Editing a minibinder against a uroporphyrinogen III synthase domain

The target was a tetrapyrrole biosynthesis uroporphyrinogen III synthase domain-containing protein from Flavobacteriales.

Target sequence: MASENEPRDMVEVLSTRRLDASALAELAESGIRCTAHDFVDIVPREHARKIQFQPGERIVLVSSQNALHALDWNGVQVRCVGEKTADKLRSRGAQVLSVHSGAASMSEHAVTLGETCTFVCGSTRMPTVEDTFARTGGELEVVEVYDTLHASRRMDGPWDGILFFSPSGVRSYHASNAQLAPSFCIGATTGAVAQSFGHPVVLASKSTKLSVVRAAIEHFRS

Starting binder, the first parent sequence: KELKEDYQKEFSKENFDNPEEMAEALYIELIADGLTQKEAEKIVKENLEELKDEMPGIKEILEYLS

Modelled complex:
């Protein structure tokens, strides 16, 4: 129950992705109470924790930060895509041998060196690494260590507004929830799906989490 | 068309650390929409063509998809 000095309850907003502290602070300063839950989640597979890599036997290839939480990286020799992923792998104890701008160049580099590789990846992916190794005859093991899943959950409302950040997030929300409310959508594709479920849609001015937050703040400003 | 333009706005370089993650995020959404692998790859290619000179690695992805 709100205090007896409040004229009404605060604006209640559901975010379908967790937000950082500064975004939550902007919402709170504007009189908006935000509840957050990740409706699409990266779920590590149980078997990944049992994988062991002998030093010097296999080079592990990584094309996505999403693989980082699925494995113990200490002492693992890796080639990866992107400097942020490389930094995170190093901080987890991996030996990063090289950093590449893309999965094809990473794969060609490893094949040129004659390396026997293990590609550690998600269950849904573009086949870039596999196709590169198949074309060149290199030896590749593929290990799927995470899934990208709907993590739908019933969220007791009522909500004055809902923040959506992807089409999958909208569908995941509606797998367990029926409430319609003004929705603040990261882009038009997300908005179209929200609209198809019956939401009023406000599109963020930019396709960023912060712009979605600010669209909600602007909407509720009295 | 209009779907292509909508996906491009949502999958800008400001939201991703590298073009491989950007392409995969779009691909995953298209597969979730029920597109086949070939259909999803075509749309990923079309969305990335406009950015090929702005980020390292986009040309590499486009070559794979061609």
């Amino acid at each position: 129950m709100a205090s007896e000095n409040e004229p009404r309850d605060m604006v209640e907003v559901l975010s379908t992705r967790r937000l950082d502290a500064s975004a939550l602070a902007e919402l709170a300063e504007s009189g908006i109470r935000c509840t957050a839950h990740d409706f699409v989640d990266i779920v590590p597979r149980e078997h990944a924790r049992k994988i062991q890599f002998q030093p010097g036997e296999r080079i592990v290839l990584v094309s996505s930060q999403n693989a980082l939480h699925a494995l113990d990286w200490n002492g693992v020799q890796v080639r990866c895509v992107g400097e942020k992923t490389a930094d995170k792998l190093r901080s987890r104890g991996a030996q990063v041998l090289s950093v590449h701008s893309g999965a094809a160049s990473m794969s060609e580099h490893a094949v040129t060196l004659g390396e026997t590789c293990t590609f550690v990846c998600g269950s849904t992916r573009m086949p870039t690494v596999e196709d590169t190794f198949a074309r060149t005859g290199g030896e590749l093991e593929v290990v799927e260590v995470y899934d990208t899943l709907h993590a739908s959950r019933r969220m007791d409302g009522p909500w004055d507004g809902i923040l959506f950040f992807s089409p999958s997030g909208v569908r995941s929300y509606h797998a367990s929830n029926a409430q319609l409310a003004p929705s603040f959508c990261i882009g038009a594709t997300t908005g179209a799906v929200a609209q198809s479920f019956g939401h009023p849609v406000v599109l963020a001015s930019k396709s960023t989490k912060l712009s979605v937050v600010r669209a909600a703040i602007e909407h509720f400003r009295s | 068309k209009e779907l292509k333009e909508d996906y491009q706005k949502e999958f800008s370089k400001e939201n991703f650390d590298n073009p491989e993650e950007m392409a995969e995020a779009l691909y995953i959404e298209l597969i979730a929409d029920g597109l086949t692998q070939k259909e999803a790859e075509k749309i990923v290619k079309e969305n990335l063509e406009e950015l090929k000179d702005e980020m390292p690695g986009i040309k590499e992805i486009l070559e794979y998809l061609s």

All structures and binding outcomes here are computer predictions, not measurements.

1. With Tyr7Trp, Glu29Phe and Gln37Glu, predicted affinity fell sharply. The binder's Tyr7 had rested on the target's Thr189, and its Gln37 on the target's Pro127. Glu29 had hydrogen-bonded to the backbone and side chain of the target's Ser168, which a phenyl ring cannot do. The variant had no reliable pose, leaving each edit's share uncertain.

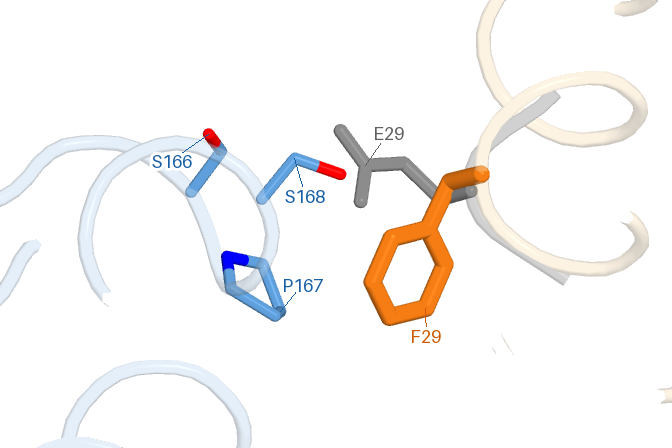
Glu29Phe near the target's Ser166, Pro167 and Ser168, with the old side chain gray, the new one orange and target residues blue. Each close-up shows one of several predicted models, with close polar atoms joined by dashes; some don't hold up in repeat predictions, and the text doesn't count them.

2. Glu10Arg and Glu21Arg had a strongly negative predicted effect. The binder's Glu10 had hydrogen-bonded to the target's backbone from Ala188 to Thr190 and to the Thr190 side chain, while Glu21 bonded to the target's Gln65. No dependable complex emerged, perhaps because arginine donates hydrogen bonds where the glutamates had accepted them.

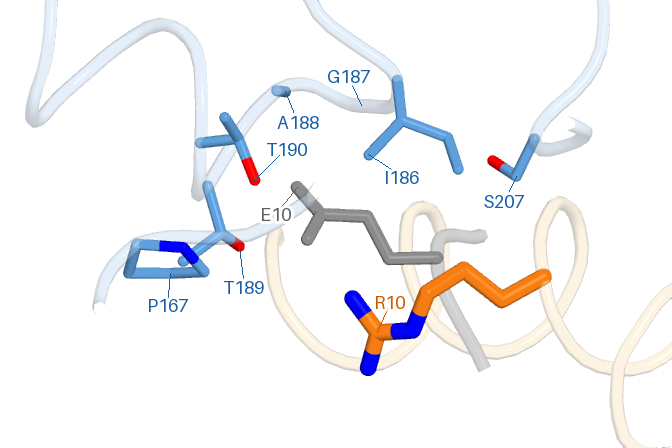
Glu10Arg laid onto the parent's pose, beside target residues Ile186 to Thr190.

3. Ile31Ser, Glu60Lys and Tyr64Asp gave a poorer predicted binder. Ile31 had only grazed the target's Thr124, but Glu60 had bonded to the target's Ser101 and Ser105. Tyr64 had lain against the target's Pro127, Thr128 and Asp131, hydrogen-bonding to the last. Aspartate would remove that ring and bring like charges together, though the new pose was too uncertain to confirm this.

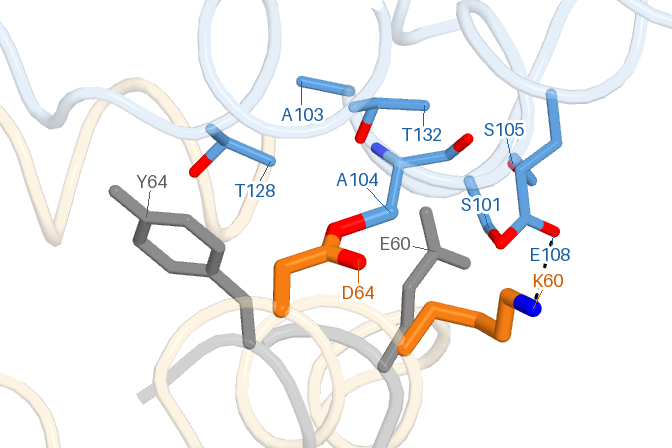
Tyr64Asp and Glu60Lys with target residues including Ser101, Ser105 and Thr128.

4. Predicted binding was reduced by Glu10Asp and Tyr27His, and the binder could not be placed with confidence. Aspartate kept the charge of Glu10 but may have been too short to reach the target's Ala188 to Thr190 backbone. Histidine offered a smaller, more polar ring where Tyr27 had leaned on the target's Arg125 and Met126.

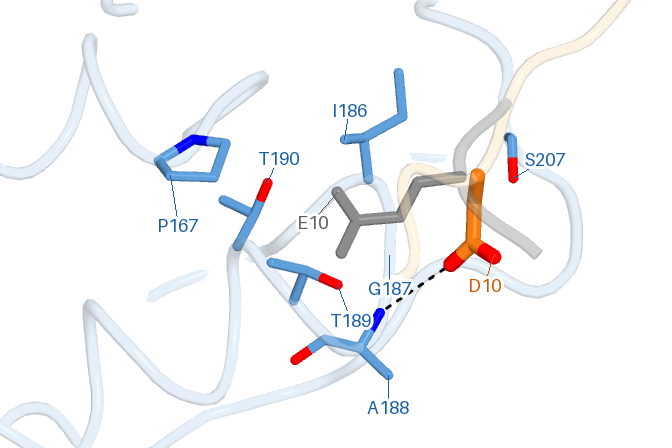
Glu10Asp beside the target's Ala188, Thr189 and Thr190.

5. With Glu20Gln, Glu41Leu and Lys42Glu, predicted affinity rose greatly. The binder's Gln20 preserved the glutamate's contact with the target's Val81 and its hydrogen bond to the Ala103 backbone. Glu41 had hardly reached the target's Pro127, whereas Leu41 packed against both Met126 and Pro127, a nonpolar surface suited to leucine. The binder's Glu24 also settled against that methionine, and position 42 made no lasting contact before or after. Better packing was a plausible cause, although no edit was tested alone. All three passed into the parent sequence.

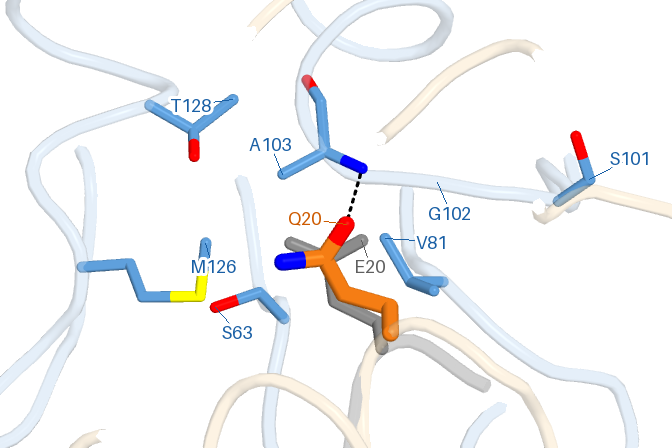
Glu20Gln among target residues including Val81, Gly102 and Ala103.

6. Asn18Phe, Glu24His and Tyr64Arg made a much poorer predicted binder, with no trustworthy pose. Asn18 had merely brushed the target's Val81 and Gly82. The other two edits disturbed firmer contacts: Glu24 had bonded to the target's Met126 backbone, and Tyr64 had covered the target's Pro127 and Thr128. Arginine could in principle pair with the target's Asp131, but might not replace the ring's packing.

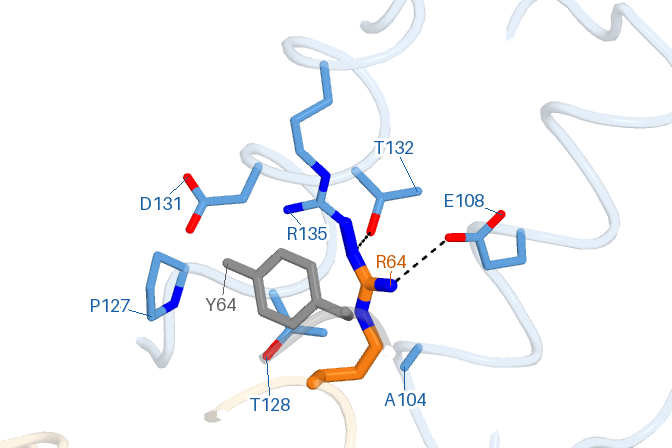
Tyr64Arg near the target's Pro127, Thr128, Asp131 and Arg135.

7. The predicted effect of Tyr7His, Asn15Ser and Gly57Tyr was negative. His7 lost the tyrosine's packing and main-chain hydrogen bond with the target's Thr189, and Ser15 lost a faint contact with the target's Ser207. Tyr57 gained packing on the target's Ser101. The binder also shifted, so that its Glu29 gave up a bond to the target's Ser168 backbone and paired with Arg17, while its Ala32 met the target's His150. These gains apparently did not offset the losses.

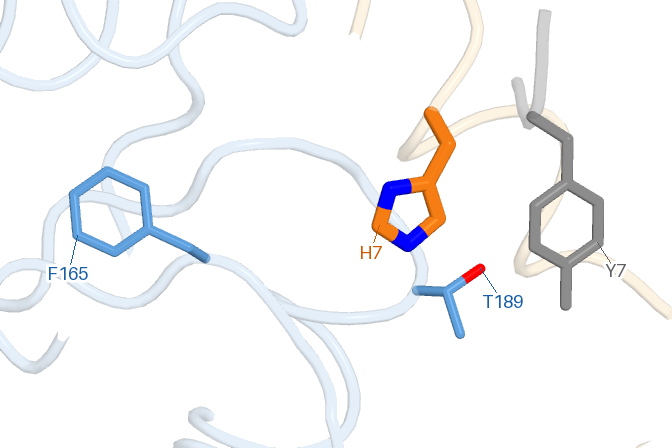
Tyr7His beside the target's Phe165 and Thr189.

8. Predicted affinity fell steeply with Tyr27Gly, Glu60Gln and Leu65Tyr. Glycine removed the ring that had rested on the target's Arg125 and Met126, and could also have weakened the binder's second helix. Glu60 had bonded at several points between the target's Ser101 and Ser105, while Leu65 had scarcely met the target's Met126. Without a credible pose, the causes could not be separated.

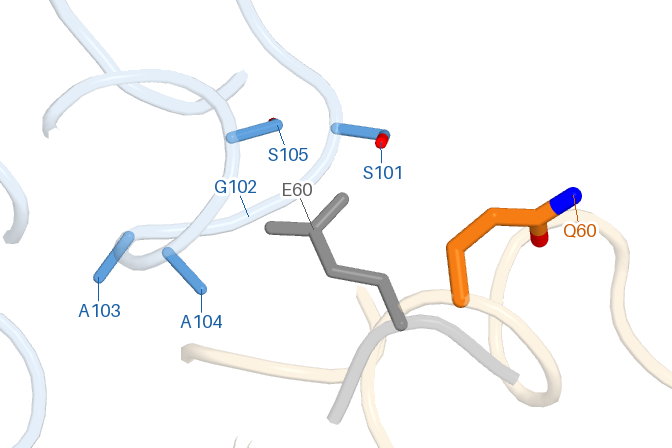
Glu60Gln laid onto the parent's pose, beside target residues Ser101 to Ser105.

9. Asp6Met, Asn15Gln and Glu60Tyr left predicted binding essentially unchanged. Met6 retained the aspartate's contacts and added packing on the target's Thr189. Gln15 lay against the target's Ile186, and the binder's Glu10 gained a main-chain bond to the target's Ser207. Tyr60 gave up all the glutamate's hydrogen bonds and only skimmed the target's Ser101. Either those bonds mattered less than they appeared to, or the gains compensated. The edits were not kept.

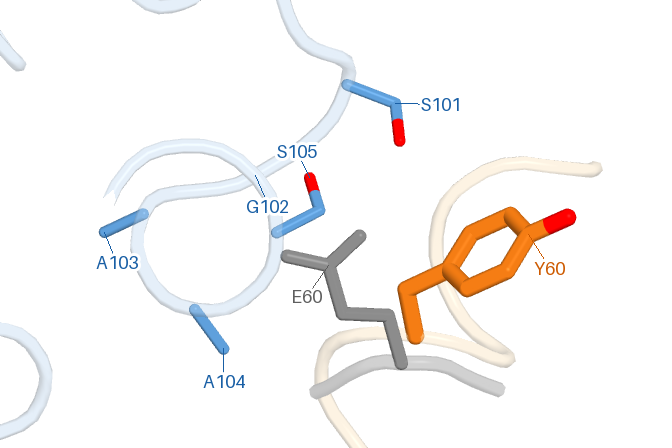
Glu60Tyr beside target residues Ser101 to Ser105.

10. Predicted binding was greatly reduced by Asp17Lys and Tyr27Phe. Phe27 lay on the target's Arg125 and Met126 just as tyrosine had. Lys17 still touched the target's Lys84, but the aspartate's salt bridge had given way to two neighboring positive charges. The binder's Glu21 also lost its bond to the target's Gln65. The charge reversal was therefore the likelier cause.

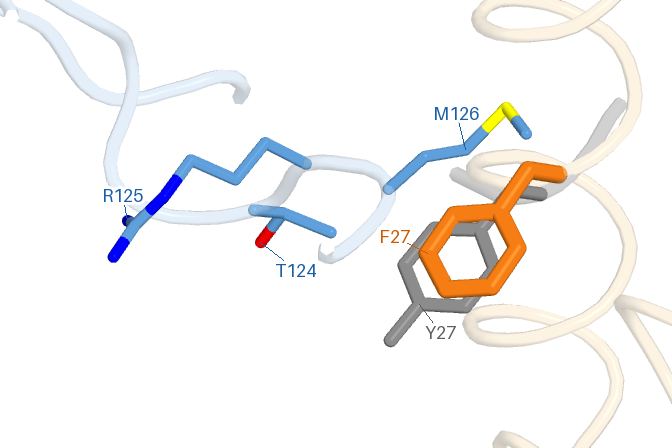
Tyr27Phe against the target's Thr124, Arg125 and Met126.

11. Asp6Leu, Glu10Lys and Ile28Arg produced a poorer predicted binder. Leu6 packed on the target's Ala192 instead of Ala188, and Arg28 reached the target's Thr148 as well as Thr124. Lys10 made no stable contact where glutamate had bonded to the target's Thr189 and Thr190, probably because lysine cannot accept those hydrogen bonds. Elsewhere, the binder's Glu21 lost its bond to the target's Gln65, and small packing gains did not appear to compensate.

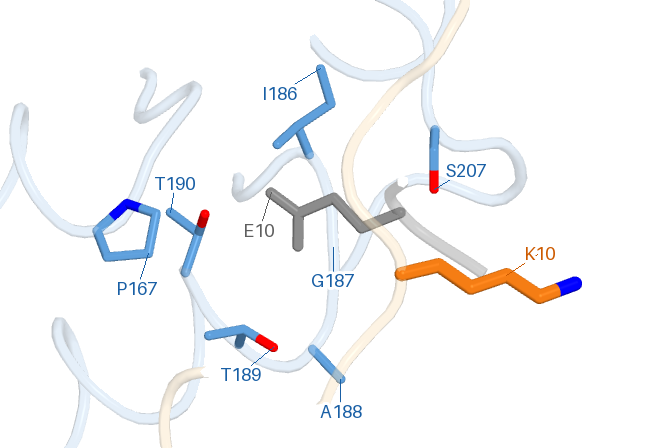
Glu10Lys near the target's Gly187, Thr189 and Thr190.

12. Asp6Glu, Glu29Ile and Ile61Glu had a large negative predicted effect, and no convincing pose remained. Glu6 lengthened a side chain beside the target's Ala188, and Ile29 could not reproduce the glutamate's bonds to the target's Ser168. Ile61 had made no consistent target contact, so any harm from a charge there may have come through the binder's own fold.

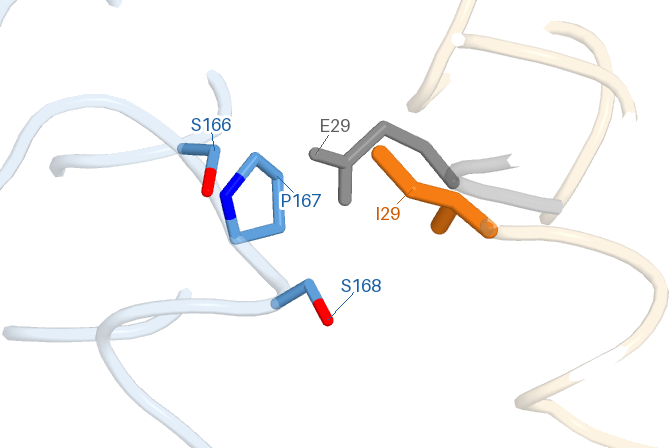
Glu29Ile beside the target's Ser166, Pro167 and Ser168.

13. With Tyr7Phe, Glu24Arg and Ile31Leu, predicted affinity fell a long way. Two edits were conservative, at positions that had met the target's Thr189 and grazed its Thr124. Arg24, however, replaced the hydrogen-bond partner of the target's Met126 backbone and put a positive charge near the target's Arg125. That was a reasonable suspect, but the pose was too doubtful to settle the matter.

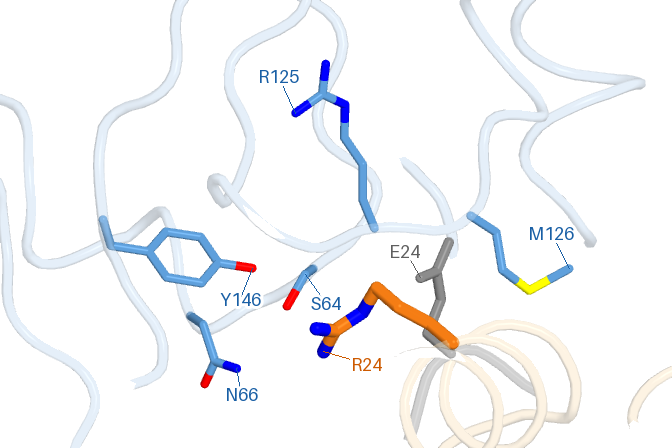
Glu24Arg laid onto the parent's pose, near the target's Arg125 and Met126.

14. Predicted binding was improved by Lys9Glu and Tyr27Phe. Lys9 had made only glancing contact with the target's Ser207, whereas Glu9 packed on the target's Lys206 and Ser207 and hydrogen-bonded with the serine. An acid probably suited the neighboring lysine better. Phe27 added the target's Thr124 to the ring's contacts. Along the binder's first helix, Glu2 and Leu3 engaged the target's Thr189, while Tyr7 lost its packing there and Glu10 lost its bond to the target's Thr190. Both edits joined the parent sequence, their separate contributions unresolved.

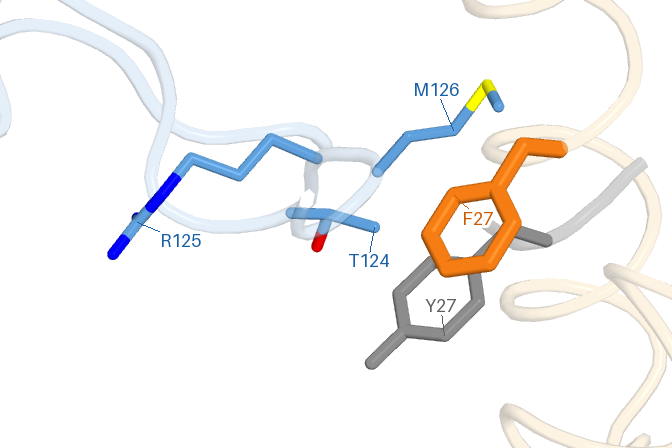
Tyr27Phe beside target residues Thr124 to Met126.

15. Glu9Ser, Asp17Tyr and Phe27Glu yielded a far poorer predicted binder that could not be reliably positioned. The edits removed the acid beside the target's Lys206, the salt bridge to its Lys84, and the ring lying across its Thr124, Arg125 and Met126. Any of these losses could have contributed.

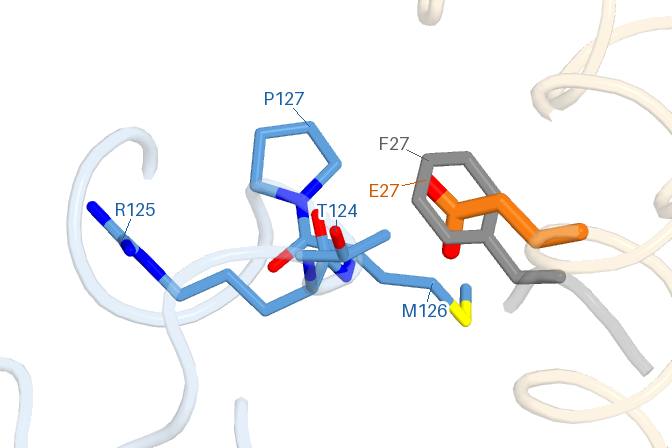
Phe27Glu laid onto the parent's pose, beside target residues Thr124 to Pro127.

16. The predicted effect of Glu24Trp and Glu60Gln was strongly negative, with no secure pose. Tryptophan was far bulkier than Glu24 and could not accept its hydrogen bond from the target's Met126 backbone. Gln60 removed the charge facing the target's Ser101 to Ser105. Since tyrosine had been tolerated at position 60 in round 9, suspicion leaned toward Trp24, though Gln60 was not cleared.

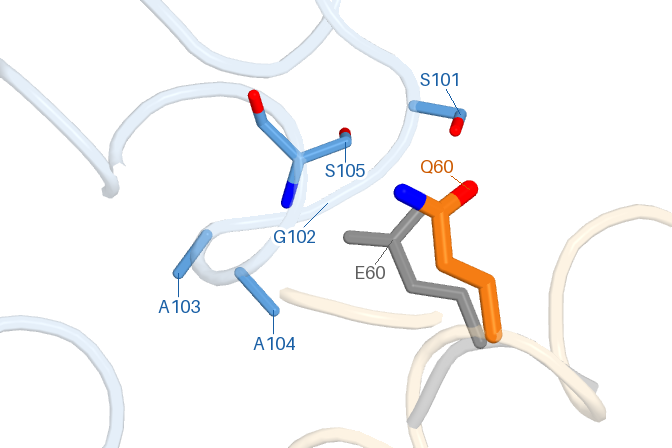
Glu60Gln laid onto the parent's pose, near the target's Ser101, Ala104 and Ser105.

17. Predicted affinity fell with Asp6Gln and Glu24Gln. In this parent sequence, Asp6 had bonded to the target's backbone from Ala188 to Thr190, but Gln6 only rested on Thr189. Gln24 still touched the target's Met126, yet bonded to Ser63 instead. The binder's Glu2 and Leu3 lost contacts, while its Tyr7 and Glu10 regained some. Neutral amides seemed to hold these backbone sites less well than the acids had.

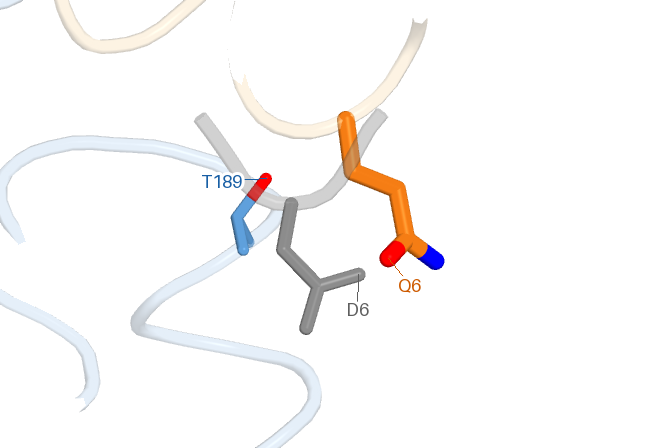
Asp6Gln beside the target's Thr189, with the parent laid onto the new pose.

The best design came from round 14 and carried Lys9Glu, Glu20Gln, Tyr27Phe, Glu41Leu and Lys42Glu. It was a far better predicted binder than the starting sequence, with a confidently modelled interface.

Final sequence: KELKEDYQEEFSKENFDNPQEMAEALFIELIADGLTQKEALEIVKENLEELKDEMPGIKEILEYLS

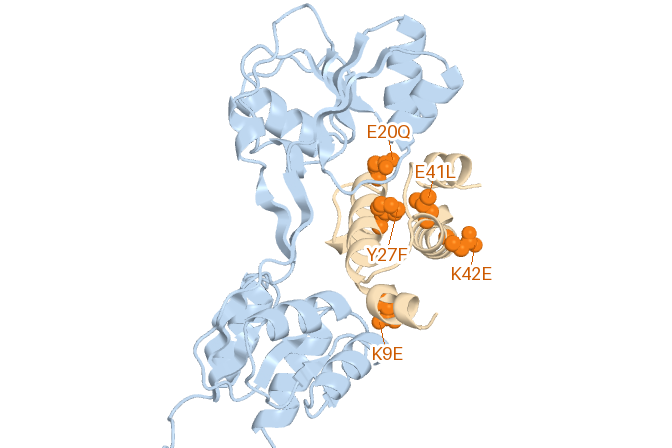
The final complex, with the target pale blue, the binder pale orange and side chains that differ from the start as orange spheres.

For this target, the predictions favored acidic side chains facing backbone and hydroxyl groups. The binder's Asp6 held the target's Ala188 to Thr190 segment, a role Glu10 had played earlier. Its Glu9 and Glu10 engaged the target's Lys206 to Lys209, and its Glu24 held the Met126 backbone. Charge pairing was also favored, with the binder's Asp17 opposite the target's Lys84 and its Glu29 opposite Arg17.

Around the target's Thr124 to Pro127, the predictions favored nonpolar packing from the binder's Phe27 and Leu41, with Tyr64 alongside bonding to the target's Asp131. Neutral Gln20 sufficed at the target's Ala103, and the binder's position 60 could lose its hydrogen bonds in at least one combination.

The predictions disfavored positive charges at binder positions 10, 17, 21 and 24, nonpolar residues at 29, and loss of the rings at 27 and 64. Every variant that replaced Tyr7, Glu10 or Glu24 also fared worse, even with conservative edits. Because edits always came in groups, these preferences remain inferences.